Side-chain swaps in a minibinder against an AraC-type domain

The starting design is a 93-residue minibinder that lays its second and third helices across the target, a bacterial protein containing an AraC-type arabinose-binding/dimerisation domain.

Target sequence: MLVELGKYKNLSEKDISEILMKEGFKRVYVWEDYPGSYYPEHSHEFYSAHIVLEGEIKIKTSEGEFVFRKGDRFDVEKGEIHSAKIGPKGCRYIVGEK

Starting design: GKTIEELVEEAREAMKAAIAEAAERGLFEAPEDDPSEEARLAQIRLQFPLIAQRVRAEAEERLESDDPDDIIEYFNRLAEVIQELFREYVASQ

Modelled complex:
């Protein structure tokens, strides 16, 4: 799992979306999850990037448990098993899929 | 060609149909050994993104613009539609 902490803290949503598109992500959108939402262990058939805009999200993988906040990025590889728990204030983030 | 609004409405109908099909096939049902409301919501959250990703991939094929602003607008409008349908489905359970 690729991780970049704080790199996007001072960028606008549009700037971040354009960065992801230049990296080759073809579907780029904002997603917002309700406080306390839980996503059980799963994987995807695609590579995805996630950049946190507001709130926090906890991701658990075979490598450990990570908490991401505003300006943090985490990418999930095709087939990478993970679960997610949304923080008490929700989480709003940009997703890129390819 | 179709406008972004027309394409979004087509994707809305496709998503509604996909949700109905998944529900009919039992994909949102809680595990047999844990029939709790929390487990049922977790199952919906497991399946819904998979359905949504399929709908987004199909919607991408229909967009004929290469303009980054159009692409960003399109998928953000799709995300709004999908989140609305997700909320409505959860509320109906």
């Amino acid at each position: 799992m690729l991780v970049e902490l704080g790199k996007y803290k001072n960028l606008s949503e549009k700037d971040i979306s354009e960065i992801l598109m230049k990296e080759g992500f073809k579907r780029v959108y904002v997603w917002e999850d309700y406080p306390g939402s839980y996503y059980p262990e799963h994987s995807h058939e695609f590579y995805s990037a996630h950049i946190v805009l507001e709130g926090e999200i906890k991701i658990k993988t075979s490598e450990g448990e990570f908490v991401f906040r505003k300006g943090d990025r985490f990418d999930v590889e095709k087939g990478e098993i993970h679960s997610a728990k949304i923080g008490p204030k929700g989480c709003r983030y940009i997703v890129g899929e390819k | 060609g179709k406008t972004i609004e027309e394409l979004v409405e087509e994707a809305r109908e496709a998503m509604k149909a996909a949700i109905a099909e998944a529900a009919e096939r039992g994909l949102f049902e809680a595990p047999e050994d844990d029939p709790s409301e929390e487990a049922r919501l977790a199952q919906i959250r497991l399946q819904f993104p998979l359905i949504a990703q399929r709908v987004r991939a199909e919607a991408e094929e229909r967009l004929e613009s290469d303009d980054p602003d159009d692409i960003i607008e399109y998928f953000n409008r799709l995300a709004e539609v999908i989140q609305e349908l997700f909320r409505e489905y959860v509320a109906s359970q």

Helix 2 of the binder runs from the target's Tyr39, Pro40 and His42 toward its strand residues Tyr29 and Arg27. Helix 3 begins at Met21, on a target helix, and follows the strand past Trp31 to the loop residue Tyr34. Nothing here has been measured; the structures and all effects on binding are computed. Each mutant carries one swap and is compared with the template, meaning the best design so far.

1. If Arg56 to Tyr were adopted, would it be worth keeping? Prediction: no, binding declines with it. Arg56, on binder helix 2, lies against the target's Tyr29, hydrogen-bonds to it and forms a salt bridge with the target's Glu97. Tyrosine still touches Tyr29 and reaches the target's Arg27, but both polar links disappear. A neutral ring seems a poor substitute for a positive charge beside that glutamate.

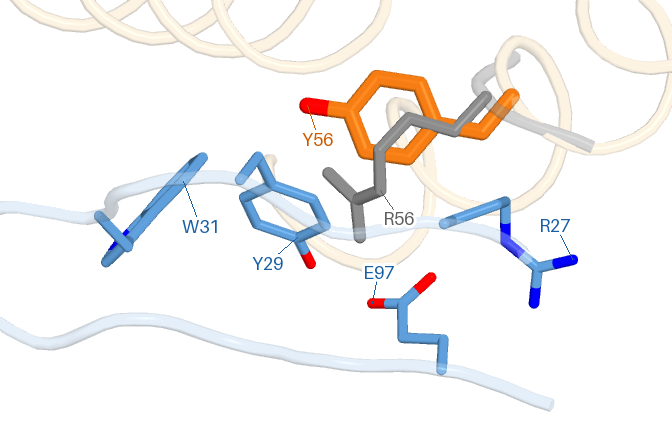
Arg56 to Tyr, with the old side chain gray, the new one orange, and the target's Arg27, Tyr29, Trp31 and Glu97 blue. The close-ups each come from a single predicted structure, whose polar contacts are dashed; the text follows the consensus of the predictions, so the two can differ.

2. Is Ala79 to His an upgrade? Prediction: no, a severe downgrade. Ala79, on binder helix 3, tucks its methyl group against the target's Tyr29 and Trp31. The histidine mutant cannot be placed reliably, so there are no new contacts to read. The likely explanation is that a ring will not fit where the helix comes so close to those aromatic side chains.

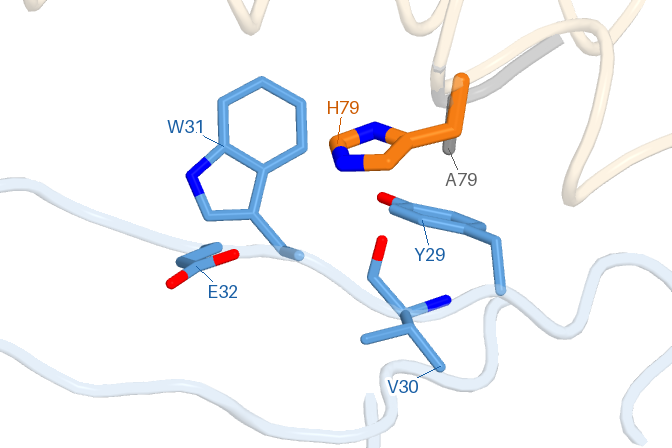
Ala79 to His, beside the target's Tyr29, Val30, Trp31 and Glu32.

3. Does the Ile72 to Leu mutant gain or lose affinity? Prediction: it gains affinity. Ile72, on binder helix 3, rests on Ser17 and Met21 of the target helix. Leucine keeps both and also reaches the target's Lys14 and Val28, while the binder's Phe75 and Asn76 settle against the target's Lys26 and Tyr29, respectively. The two side chains are equally large and similarly hydrophobic, so the benefit probably comes from shape, as leucine branches farther from the backbone. This mutant becomes the template.

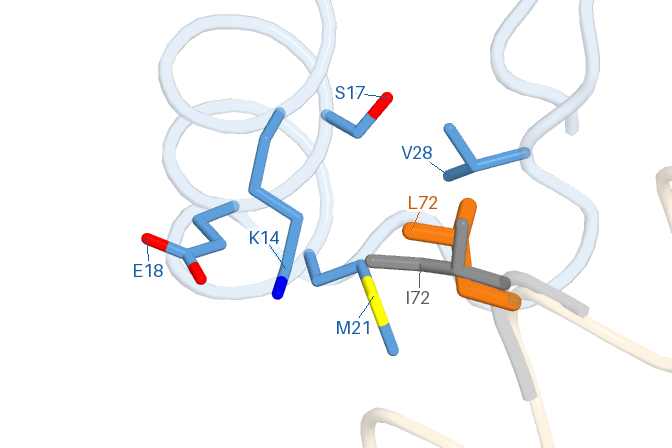
Ile72 to Leu, among the target's Lys14, Ser17, Glu18, Met21 and Val28.

4. Would Arg87 to Lys be worth keeping for binding purposes? Prediction: not especially; binding barely changes. Arg87, late in binder helix 3, leans on the target's Tyr34 and hydrogen-bonds to it in this template. Lysine keeps the contact without the bond, which suggests that the bond contributes little.

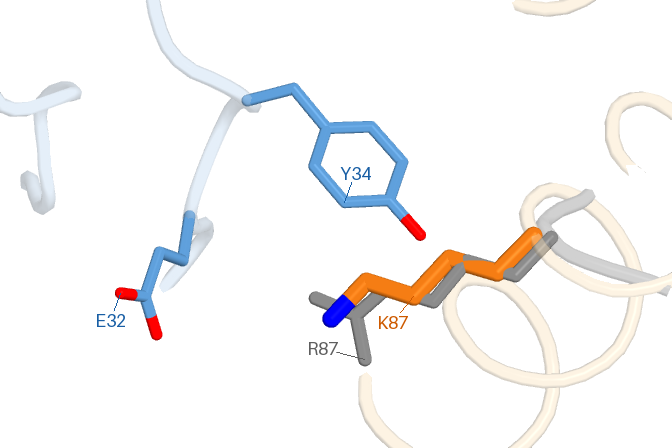
Arg87 to Lys, near the target's Glu32 and Tyr34.

5. Is Asp69 to Glu an upgrade? Prediction: no, more of a sidegrade. Asp69, at the start of binder helix 3, forms a salt bridge with the target's Lys14. The longer glutamate only grazes that lysine, while the binder's Pro68 picks up contact with the target's Met21. Either the new contact compensates, or the bridge is worth little.

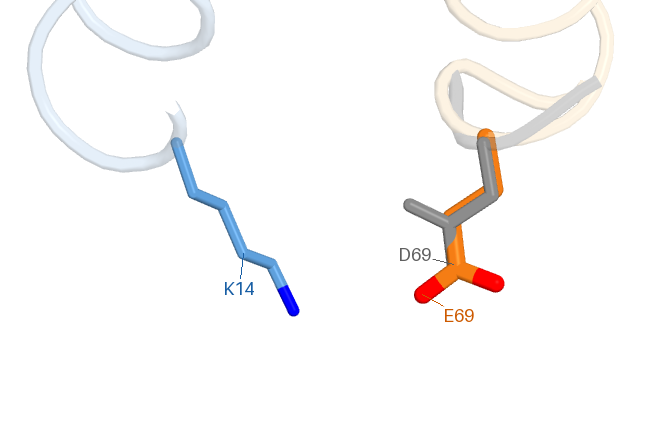
Asp69 to Glu, with the target's Lys14.

6. With Leu72 in place, does Arg56 to Tyr gain or lose affinity? Prediction: it loses affinity. Tyrosine again touches the target's Tyr29 while giving up the hydrogen bond to it and the salt bridge to Glu97. Other contacts shift too: the binder's Pro49 trades the target's Tyr39 for Trp31, and its Phe75 trades Lys26 for Tyr29. The same outcome on two templates points to the missing polar links as the cause.

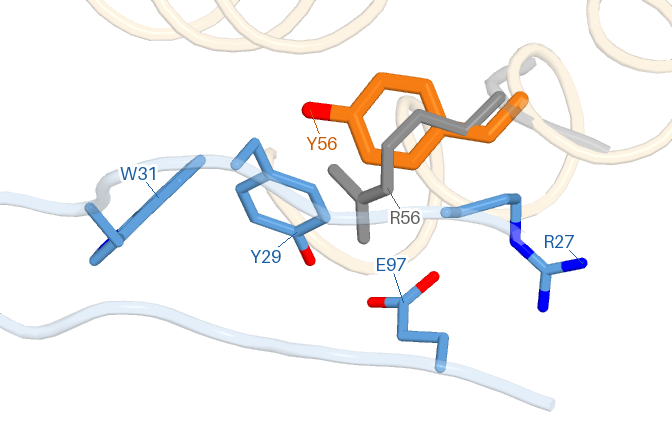
Arg56 to Tyr, amid the target's Arg27, Tyr29, Trp31 and Glu97.

7. If Leu46 to Tyr were adopted, would it earn its place? Prediction: not especially; binding hardly moves. Leu46, on binder helix 2, sits against His42 in a target loop. Tyrosine does the same, although the binder's Ala42 loses touch with the target's Pro40. The site appears to have room for a ring without rewarding the extra bulk.

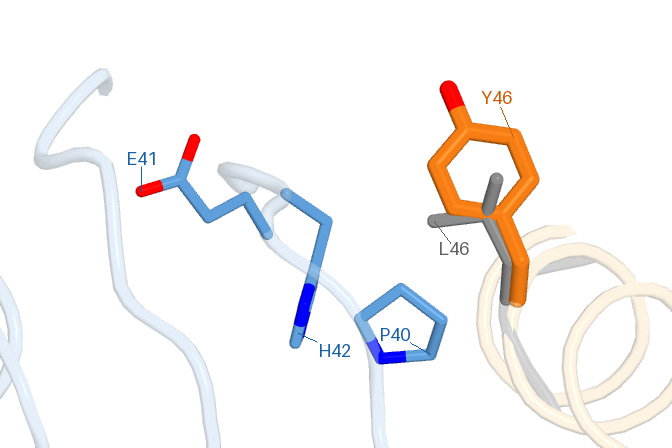
Leu46 to Tyr, by the target's Pro40, Glu41 and His42.

8. Is Pro49 to Lys an upgrade? Prediction: yes, an upgrade. Proline and lysine both lie against the target's Tyr39, and the differences show up elsewhere along binder helix 2. Its Ala42 now meets the target's Tyr38, its Leu46 meets Pro40, and its Gln53 hydrogen-bonds to His44, although on helix 3 Phe75 parts from the target's Lys26. Proline cannot donate a backbone hydrogen bond and tends to bend a helix, so removing it may let helix 2 sit better against the target. Lysine's own chain may help as well, and this swap cannot separate the two effects. The template now carries Leu72 and Lys49.

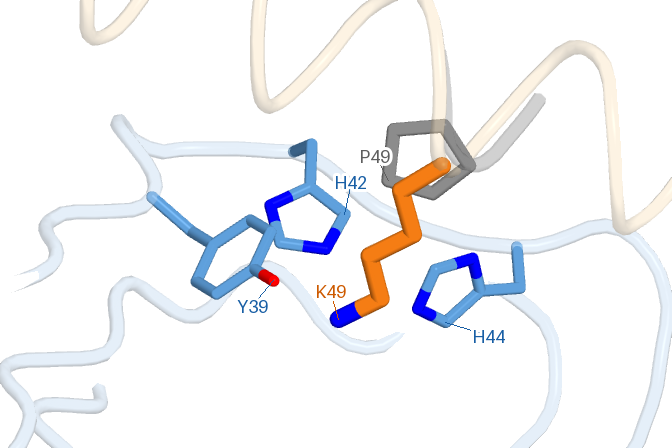
Pro49 to Lys, beside the target's Tyr39, His42 and His44.

9. On this new template, does Asp69 to Glu gain or lose affinity? Prediction: neither; affinity is conserved. The salt bridge to the target's Lys14 goes, and glutamate finds no lasting partner, while the binder's Phe75 gains contact with the target's Tyr29. The bridge again looks dispensable, perhaps because water competes well for charges at the edge of an interface.

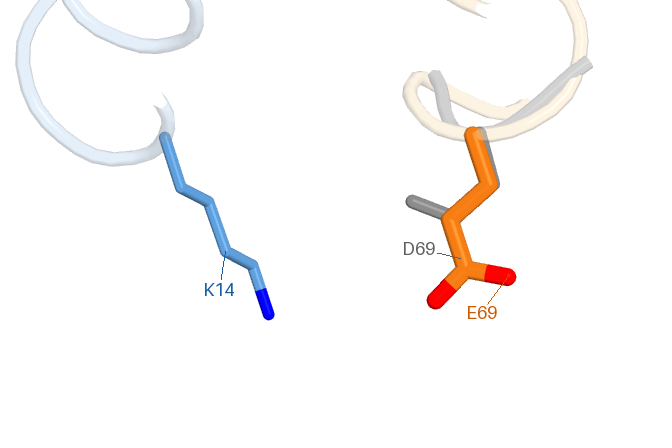
Asp69 to Glu, shown with Lys14 of the target.

10. Would Ala57 to Asp be worth keeping? Prediction: not especially; binding stays about level. Ala57, on binder helix 2, scarcely reaches the target's Arg27, whereas aspartate forms a salt bridge with it. That arginine already pairs with the binder's Glu60, so another acid may have little to add.

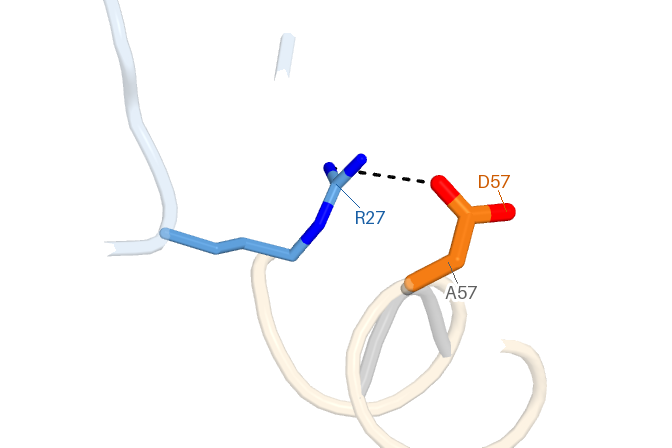
Ala57 to Asp, with the target's Arg27.

11. Is Gln53 to Asp an upgrade? Prediction: no, a sidegrade. Gln53, on binder helix 2, touches the target's His44 and Phe46 and hydrogen-bonds to the histidine. Aspartate keeps the bond and the Phe46 contact, but lies less snugly against His44 and brings a negative charge near the target's Glu97. What it retains is apparently enough.

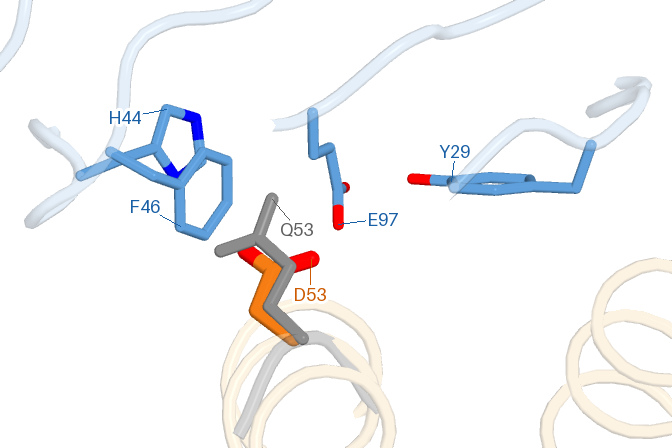
Gln53 to Asp, among the target's Tyr29, His44, Phe46 and Glu97.

12. Does the Ile71 to Glu mutant gain or lose affinity? Prediction: neither; affinity holds steady. Ile71, on binder helix 3, contacts the target's Met21. Glutamate preserves that contact and adds a salt bridge to the target's Lys26. The cost of drawing a charged group partly out of water may cancel what the pairing earns.

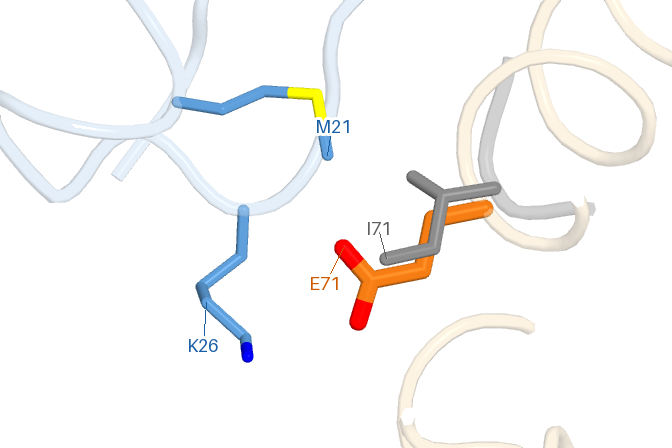
Ile71 to Glu, near the target's Met21 and Lys26.

13. If Arg87 to Ile were adopted, would it help? Prediction: not especially; binding barely changes. Arginine rests against the target's Tyr34, which the shorter isoleucine only brushes, and the binder's Phe75 gains contact with the target's Tyr29. Neither length nor positive charge seems essential at this end of helix 3.

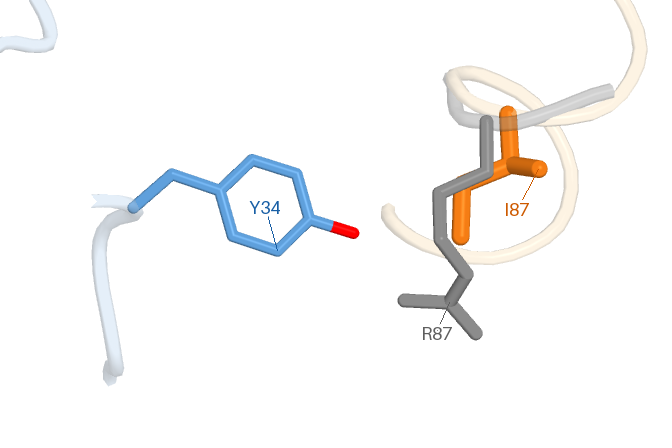
Arg87 to Ile, with the target's Tyr34.

14. Is Arg87 to Lys an upgrade now that Lys49 is present? Prediction: no, still a sidegrade. Both side chains lie against the target's Tyr34, and here neither hydrogen-bonds to it. One long, positively charged residue appears to stand in for the other.

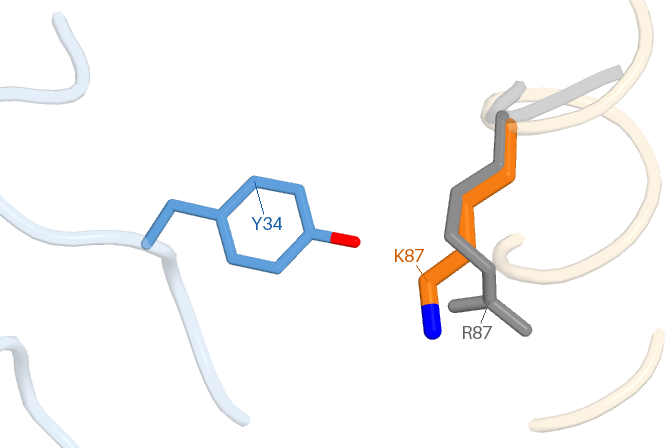
Arg87 to Lys, beside the target's Tyr34.

15. Does Ala57 to Glu gain or lose affinity against the template? Prediction: neither; affinity is conserved. Like aspartate, glutamate turns a glancing contact with the target's Arg27 into a salt bridge. Since acids of both lengths make the pairing to no clear benefit, reach is unlikely to be the limitation.

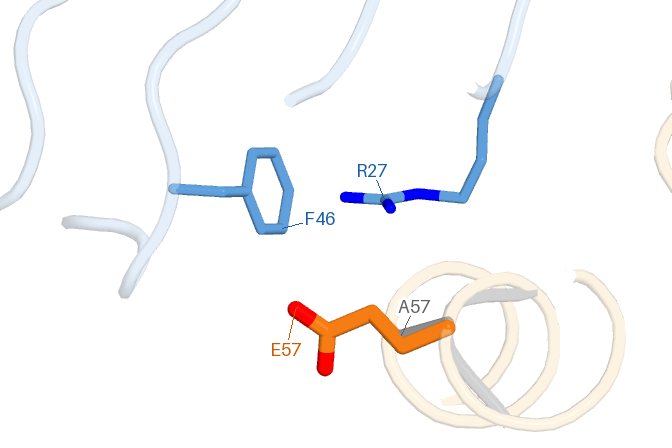
Ala57 to Glu, near the target's Arg27 and Phe46.

16. Would Arg87 to Gln be worth adopting? Prediction: not especially; binding is much the same. Glutamine hydrogen-bonds to the target's Tyr34, where arginine simply lies against it. Charged, hydrophobic and neutral polar residues now give similar results here, suggesting that this position bears little of the load.

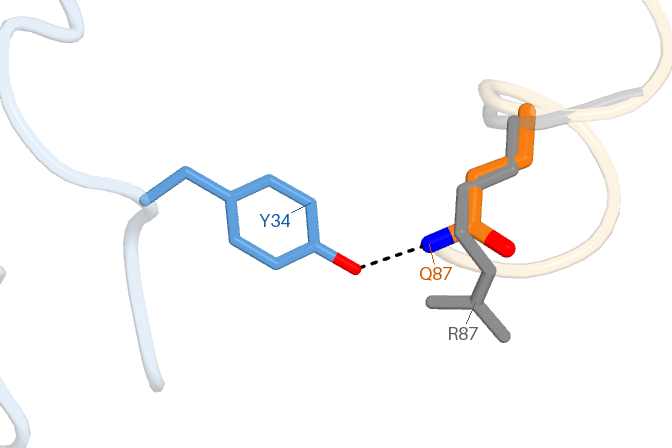
Arg87 to Gln, shown with Tyr34 of the target.

17. Is Ile71 to Thr an upgrade? Prediction: no, more of a sideways step. Threonine keeps isoleucine's contact with the target's Met21, and both it and the binder's Phe75 now touch the target's Lys26. Every residue tried here maintains the Met21 contact, which may be all the position needs to supply.

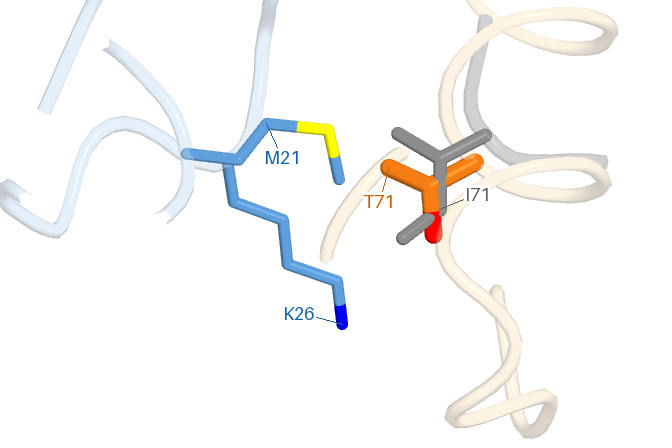
Ile71 to Thr, by the target's Met21 and Lys26.

18. Does the Leu46 to Asn mutant gain or lose affinity? Prediction: it loses a great deal. In this template leucine fits against the target's Pro40 and His42, whereas asparagine only skims them and Tyr39. The loss spreads along binder helix 2: its Ala42 leaves the target's Tyr38, its Arg45 loses a hydrogen bond to Ser37, and its Gln53 no longer nestles against His44. Given that tyrosine is tolerated on an earlier template, this position probably needs a sizeable nonpolar surface to anchor the helix, which the small, polar asparagine lacks.

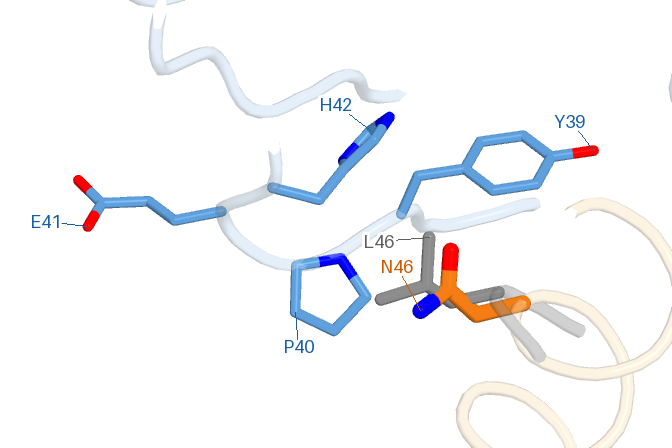
Leu46 to Asn, beside the target's Tyr39, Pro40, Glu41 and His42.

19. If Gln43 to Met were adopted, would it be worth keeping? Prediction: not especially; binding barely changes. Although this position is on binder helix 2, neither glutamine nor methionine makes any consistent contact with the target. Added hydrophobic surface presumably offers nothing without a partner to meet it.

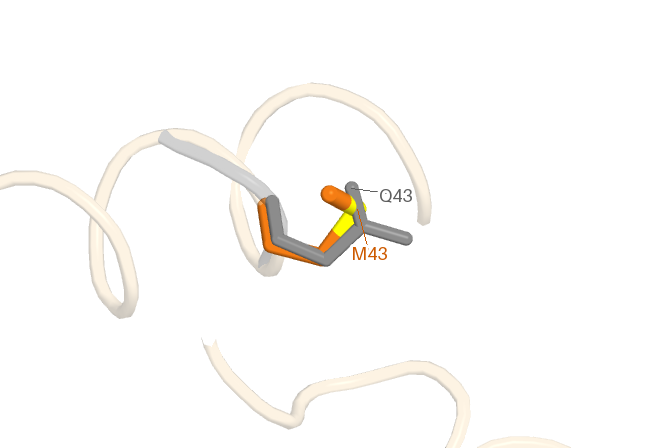
Gln43 to Met, with no target residue close enough to be drawn.

The best design overall is mutant 8, which carries Ile72 to Leu and Pro49 to Lys. It is predicted to bind far better than the starting design, and its interface is modelled with confidence.

Final design: GKTIEELVEEAREAMKAAIAEAAERGLFEAPEDDPSEEARLAQIRLQFKLIAQRVRAEAEERLESDDPDDILEYFNRLAEVIQELFREYVASQ

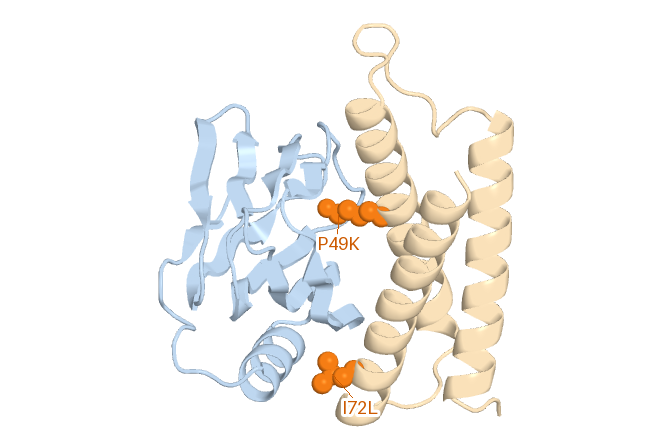
The whole final complex, with the target pale blue, the binder pale orange, and the swapped side chains Lys49 and Leu72 as orange spheres.

So what does this target want from a binder? On helix 2, the predictions favor a substantial, largely nonpolar side chain at position 46, such as leucine, against the target's Pro40 and His42. They prefer lysine to proline at 49, beside the target's Tyr39, and arginine to tyrosine at 56, where it links the target's Tyr29 and Glu97. On helix 3, they favor leucine at 72, against the target's Ser17, Met21 and Val28, and a small residue, alanine, at 79, facing the target's Tyr29 and Trp31.

The predictions argue against bulk at binder position 79, a small polar residue at 46, and giving up the polar links at 56. They are largely indifferent to the swaps tried at 43, 53, 57, 69, 71 and 87, including those that add salt bridges. On this surface, they favor improving the fit of the two helices, with Arg56 left in place, over adding charge pairs around the edge.